The target was a bacterial endonuclease.

Target sequence: METEDCKGYIYILTTKDNNVLYIGSTVDLKRRLRQHKNGHTIFTHKYHLSKLVWYQEFASISNARIREKQMKKWNRQWKINIINKLNPHWTDLDL

Starting minibinder sequence: SLKEQLLEVIDEFDFEDPYMLAAAHIAIAAMDELKARGLSESEENLRALARKHLEKDAREDGVSPSSEEYREVLERLDEIIDEFFARQ

Here is the predicted structure of the unmutated complex.
Amino acid sequence: METEDCKGYIYILTTKDNNVLYIGSTVDLKRRLRQHKNGHTIFTHKYHLSKLVWYQEFASISNARIREKQMKKWNRQWKINIINKLNPHWTDLDL
Amino acid sequence: SLKEQLLEVIDEFDFEDPYMLAAAHIAIAAMDELKARGLSESEENLRALARKHLEKDAREDGVSPSSEEYREVLERLDEIIDEFFARQ
Repeated sequence: METEDCKGYIYILTTKDNNVLYIGSTVDLKRRLRQHKNGHTIFTHKYHLSKLVWYQEFASISNARIREKQMKKWNRQWKINIINKLNPHWTDLDL
Repeated sequence: SLKEQLLEVIDEFDFEDPYMLAAAHIAIAAMDELKARGLSESEENLRALARKHLEKDAREDGVSPSSEEYREVLERLDEIIDEFFARQ
């Protein structure tokens, strides 16, 4: 039995003020979002990076990771452009 | 704008590091105050405002300036500001 191909996701998180844009990839988007919401220290608990503003599913996590590396090299405006296309009001997609 | 240039620098840092995330928020707040007050956009002014915001946030959370958390955030804050002005 061949190993089943593992789906993957690329996602962009931002702060409540839409200032920081963080790109990540994962095989389990819901679990990763919970980790971003829960992994705080005492001093850092008020600095949140958990608003999901964009994501894309890939048939292979390996392809998602390649795309993630490419997207991390984008200037900020290119990241803003893809968010504006899919989610023009920058609402939390909260899966 | 100068803020957009700061945000470009900030986006390149690792935010699995929660101290870096805190430092980024503080650097942004410092830049916002610098622009709102019309201060010259010097390294000295931005660093002073960044220290002011760090001290305020730490005081609000009961975090001592001698604590490890304070020092970790301060180190990252200095890294962000250093990188920002290295690109000027």

All structures and binding outcomes described here were predicted by computer rather than measured.

The first step, with the starting design as the reference, was E69M in the binder's fourth helix. The glutamate had only grazed target residues T41, I42 and F43. With methionine, the design was predicted to bind worse. M69 packed against I42 and F43, while binder E16 gained a salt bridge to target R32 and binder A22 reached I42. These added contacts did not explain the decline, and the replacement was dropped.

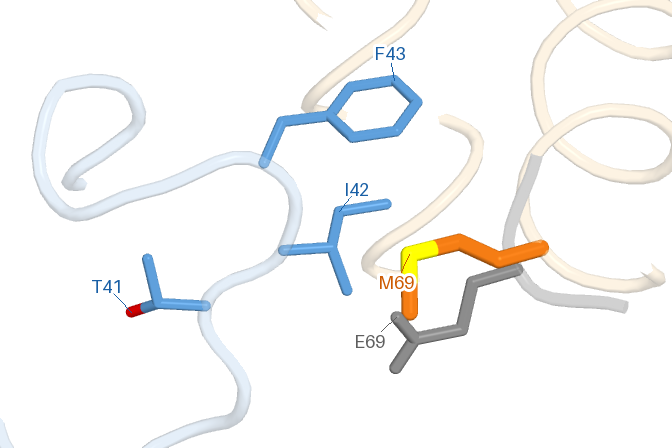
E69M is shown beside target T41, I42 and F43, with the old side chain in gray, the new one in orange and the target's residues in blue. Only one of the repeated predictions is pictured each time, with dashes for its possible hydrogen bonds; the text counts only contacts that most of the models share.

The next step made A29K in the second helix, where the alanine had no lasting contact with the target. Predicted binding was better, and this design became the reference. The lysine made no lasting contact either. Elsewhere, binder E16 formed a salt bridge with target R32, while binder E8 came off R76 and binder F15 came off L49. Any benefit was probably indirect, perhaps through a small change in how the binder sat.

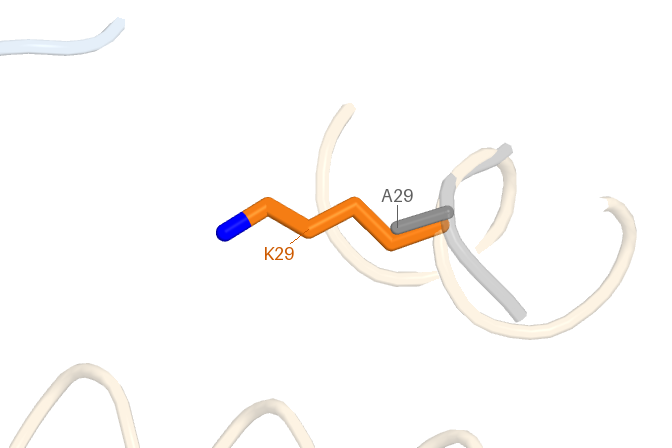
A29K is shown in close-up, with no target residue near enough to be drawn.

E16G altered the loop after the first helix. The glutamate had packed against target Y22, hydrogen-bonded to it and paired with target R32. The model predicted worse binding, so E16 stayed. Glycine scarcely reached Y22, and new hydrogen bonds from binder E8 and D11 to the target backbone did not compensate. The likely cost was the carboxylate, which could serve both a tyrosine hydroxyl and a positive arginine, although glycine may also have loosened the loop.

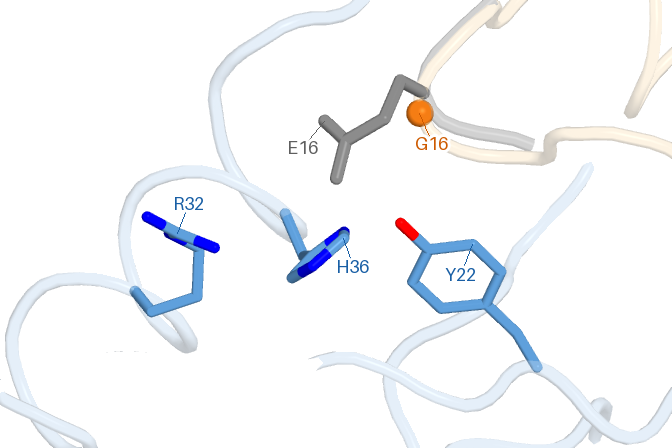
E16G is shown with target Y22, R32 and H36.

In the same loop, F15T replaced a phenylalanine that had rested on target V20 and Y22. This design was predicted to bind better and became the reference, now carrying A29K+F15T. The threonine touched only V20, while binder E16 gained packing against target H36 and binder E8 returned to R76. The large ring was evidently dispensable, and a smaller side chain may have let the loop and its glutamate settle more comfortably.

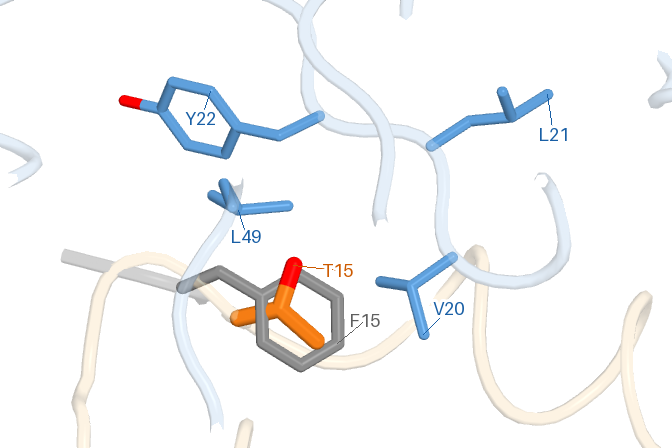
F15T is shown with target V20, L21, Y22 and L49.

A58M lengthened a side chain in the third helix that had packed against target F43. Predicted binding stayed about the same, and the alanine was retained. Methionine also lay against F43, and binder D57 began to touch that ring. However, binder L54 lost F43, binder I26 lost Y47, and D57 lost its backbone hydrogen bond to target K46. The extra bulk seemed to trade one set of contacts for another.

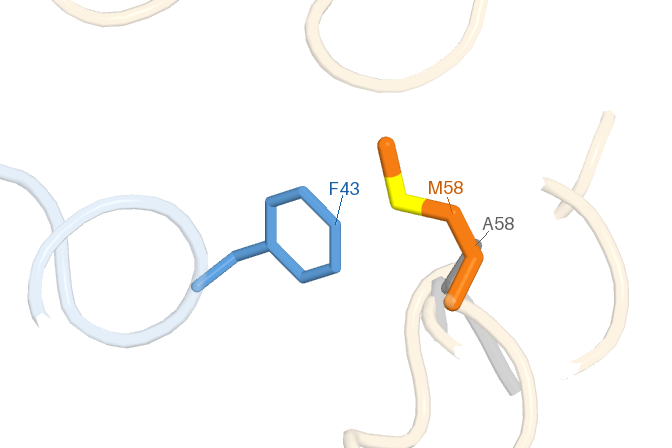
A58M is shown with target F43.

The following step, L21T, was in the binder's second helix, where the leucine had nestled among target V20, Y47, H48 and L49. The prediction was for worse binding, and the reference stood. Threonine made only faint contact with target T15, Y47 and L49. Binder T15 gained a hydrogen bond to the backbone of target L21, but binder H25 and D57 each lost a contact. The short, polar side chain probably could not reproduce leucine's fit in this largely nonpolar patch.

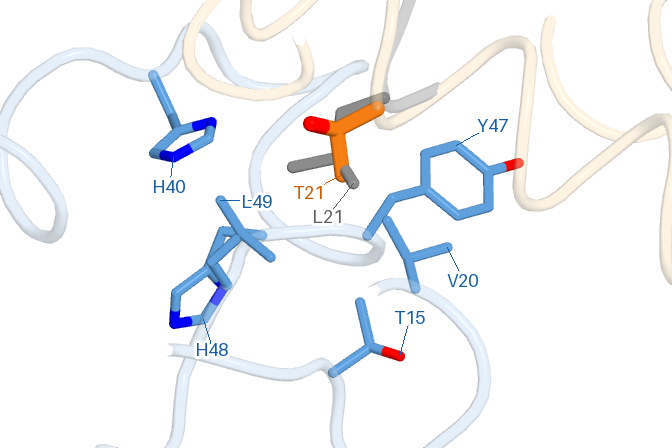
Binder L21T is shown with target T15, V20, H40, Y47, H48 and L49.

One helical turn along, H25V replaced a histidine that had touched target T15 and Y47. With valine the design was predicted to bind better, making A29K+F15T+H25V the reference. V25 kept the contact with Y47 and gave up the one with T15, and nothing else shifted. A compact hydrocarbon may have suited the tyrosine ring better than histidine, whose polar nitrogens are costly to shield from water without hydrogen-bond partners.

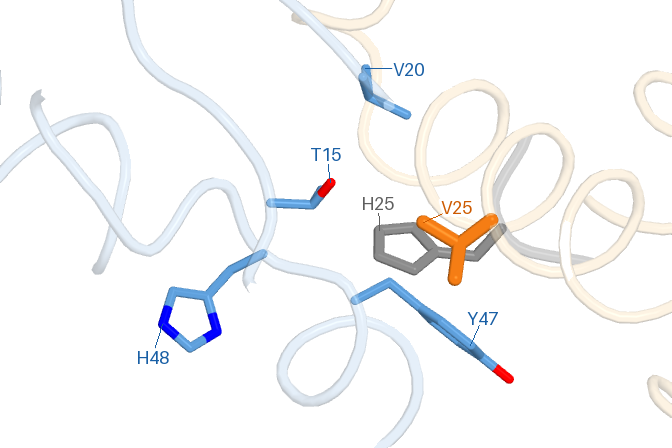
H25V is shown with target T15, V20, Y47 and H48.

D11Q removed a negative charge from the first helix, where the aspartate had formed a salt bridge with target R76. The replacement made little difference to predicted binding and was not kept. Glutamine packed against target R76 and K79 and hydrogen-bonded to K79. Binder E8 also gained a hydrogen bond to the R76 backbone, while binder D57 lost its packing on K46. The new contacts apparently made up for the salt bridge, suggesting that this position needed no formal charge.

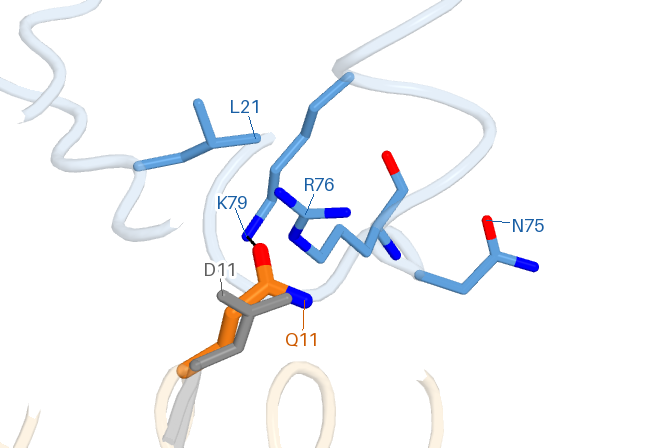
D11Q is shown with target L21, N75, R76 and K79.

In the third helix, D57A shortened an aspartate that had packed against target K46 and Y47, hydrogen-bonded to Y47 and made a backbone hydrogen bond to K46. Binding was predicted to be worse, so D57 remained. Alanine preserved the backbone bond and touched target F43, but could not hydrogen-bond to the tyrosine. Binder I26 also came off Y47 and binder D61 off F43, although binder E60 gained a salt bridge to K46. The aspartate probably helped hold Y47 where other binder residues could pack against it.

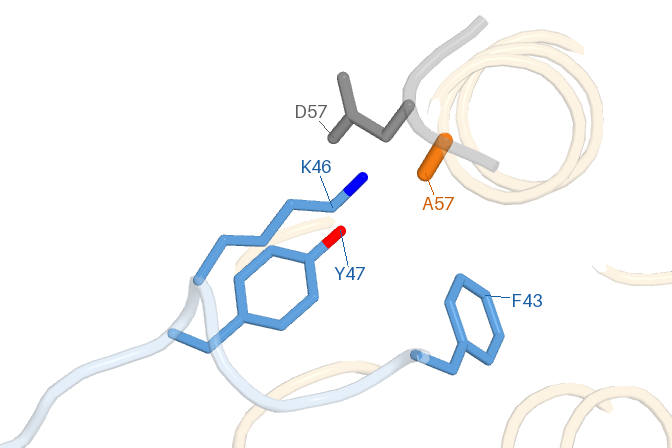
D57A is shown with target F43, K46 and Y47.

I28R put a long, charged side chain into the second helix, in place of an isoleucine that had leaned on target N19. The design was predicted to bind far worse and was set aside. The arginine still touched N19 and added a salt bridge to target D17, while binder D57 lost its packing on K46. Those changes hardly accounted for so large a drop. Possibly the isoleucine also supported the binder's own helix packing in a way that arginine could not.

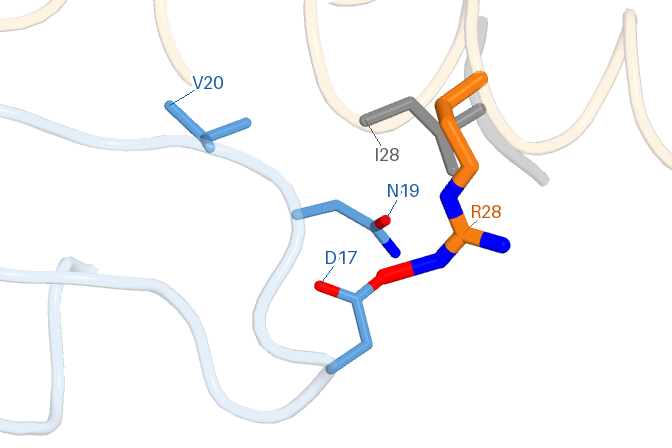
I28R is shown with target D17, N19 and V20.

D57M returned to the aspartate that had packed and hydrogen-bonded against target K46 and Y47. The computed outcome was worse binding, leaving the reference as it was. Methionine lay against target F43 and Y47 but made neither hydrogen bond, and binder P18 and I26 lost touch with target H40 and Y47, respectively. Since both a small and a long nonpolar residue fell short here, the aspartate's hydrogen bond to Y47 probably mattered more than the space it filled.

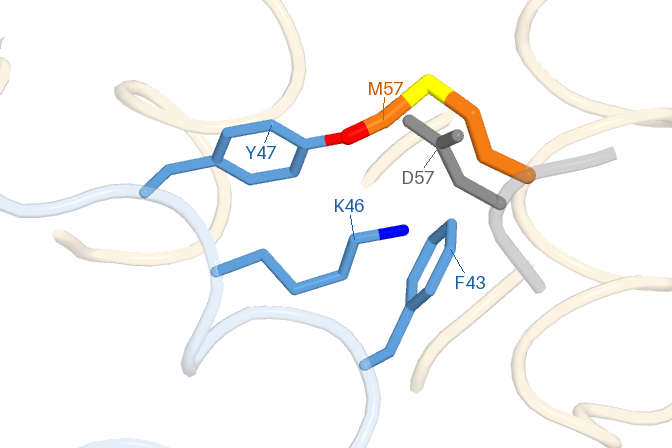
D57M is shown with target F43, K46 and Y47.

Next came I26E in the second helix, where the isoleucine had packed against target Y47. Worse binding was predicted, and the isoleucine stayed. Glutamate kept the packing and added a hydrogen bond to Y47, and binder E60 paired with target K46. Farther up the helix, however, binder P18, Y19 and L21 lost contact with target H40, T44 and H48, respectively. Accommodating a charge beside the tyrosine may have shifted the helix, at a cost greater than the new bonds repaid.

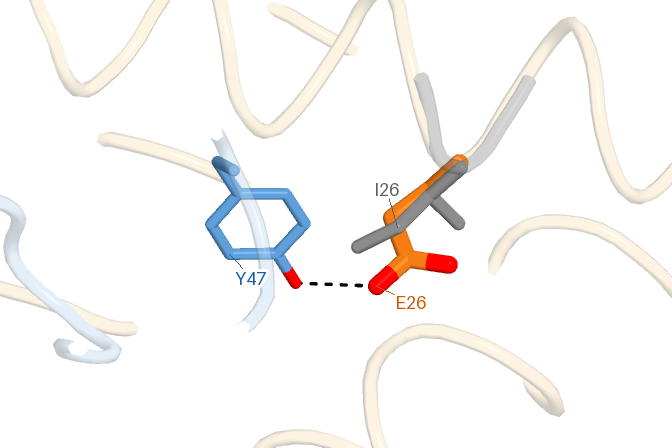
I26E is shown with target Y47.

A22I enlarged another second-helix residue that had sat against target Y47. This design was predicted to bind far worse and was discarded. Isoleucine reached both F43 and Y47 on the target, but binder P18 lost H40, binder Y19 lost T44 and binder L21 lost Y47. Alanine had probably allowed a close approach, and the branched side chain seemed to wedge that part of the helix away from the target.

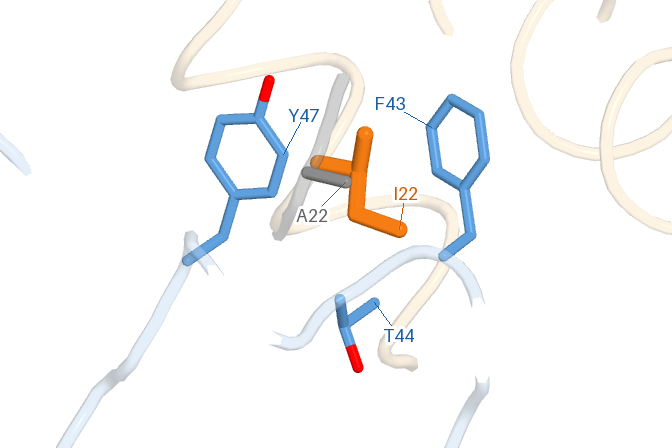
A22I is shown with target F43, T44 and Y47.

Back in the first helix, E8W replaced a glutamate that only brushed target R76 in the reference. Predicted binding was essentially unchanged, and the replacement was not carried forward. Tryptophan packed against R76, while binder D57 lost its packing on K46. Aromatic rings often pair well with arginine, but this position may have been too peripheral for the contact to matter.

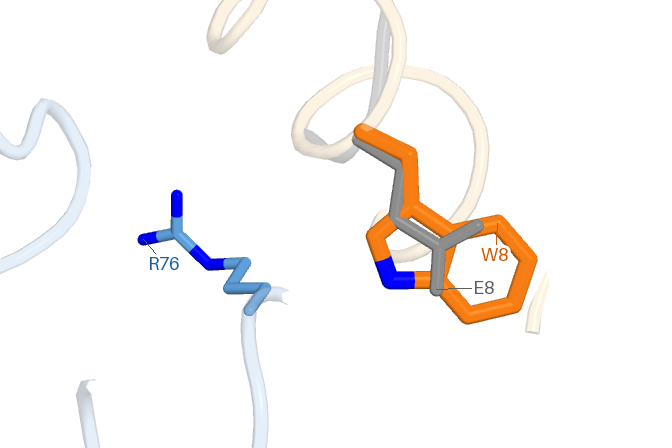
E8W is shown with target R76.

L21R revisited the binder leucine that had lain among target V20, Y47, H48 and L49. With arginine there, the model expected worse binding, so the leucine was kept. The arginine packed against Y47, H48 and L49 and hydrogen-bonded to the Y47 backbone, but it missed V20, and binder P18 came off target H40. As with threonine, a polar group seemed a poor substitute for leucine's nonpolar fit, even on a side chain with ample reach.

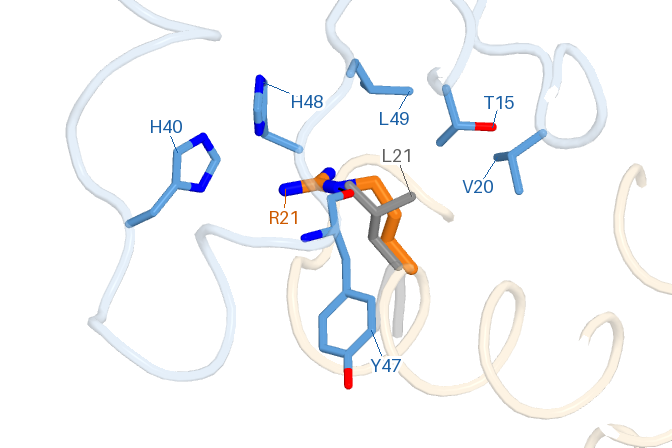
Binder L21R is shown with target T15, V20, H40, Y47, H48 and L49.

L21I exchanged the same leucine, with its contacts to target V20, Y47, H48 and L49, for its isomer. The design was predicted to bind worse, and the reference held. Isoleucine packed only against L49, although binder I10 picked up V20. It matches leucine in size and hydrophobicity but branches closer to the backbone. Taken with threonine and arginine, this suggested that the site depended on leucine's particular shape.

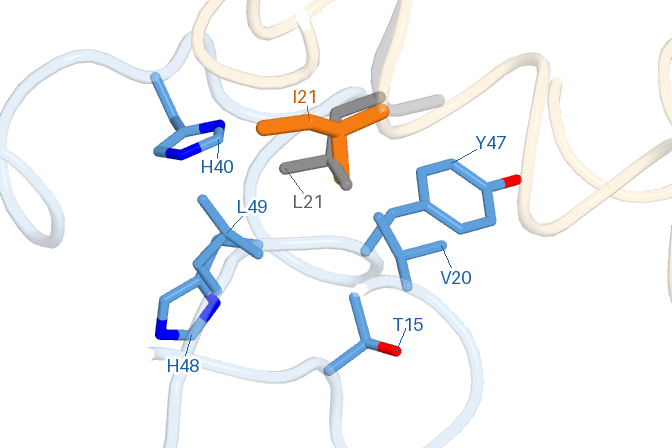
Binder L21I is shown with target T15, V20, H40, Y47, H48 and L49.

The best design overall was therefore A29K+F15T+H25V. It was predicted to bind far better than the starting design, with a confidently modelled interface.

Final sequence: SLKEQLLEVIDEFDTEDPYMLAAAVIAIKAMDELKARGLSESEENLRALARKHLEKDAREDGVSPSSEEYREVLERLDEIIDEFFARQ

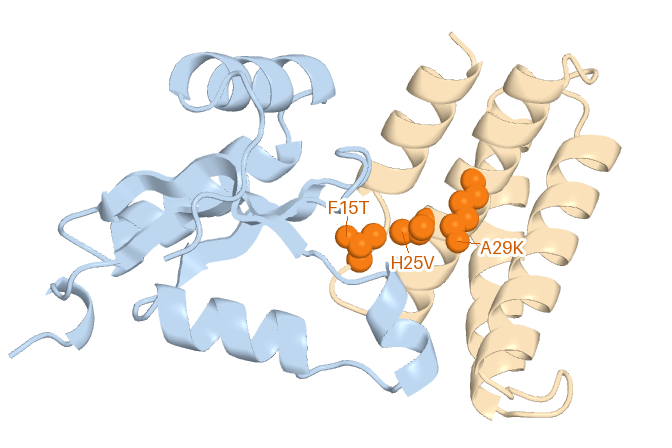
The final complex is shown with the target in pale blue, the binder in pale orange and the side chains that differ from the start as orange spheres.

Against this target, the predictions favored a close, mostly nonpolar fit around Y47. On the binder, that meant leucine at 21 reaching target V20, Y47, H48 and L49, a small alanine at 22, valine at 25 and isoleucine at 26, with P18 and Y19 resting on target T44. Isoleucine was preferred to arginine at 28, beside target N19. Binder L54, A58, D61, V63 and E69 covered target F43, where methionine at 58 or 69 brought no predicted gain.

The favored polar anchors were binder D57, hydrogen-bonded to target Y47, and binder E16, engaging target Y22 and R32. Threonine was preferred to phenylalanine at binder position 15, and lysine to alanine at 29, apparently for indirect reasons. Binder positions 8 and 11, near target R76, tolerated the replacements tried. The predictions argued most strongly against bulk at 22 and arginine at 28, and also against reshaping 21, placing a negative charge at 26 or removing the carboxylate at 16 or 57. A new salt bridge or hydrogen bond was no guarantee of better predicted binding, particularly when neighboring residues lost their packing.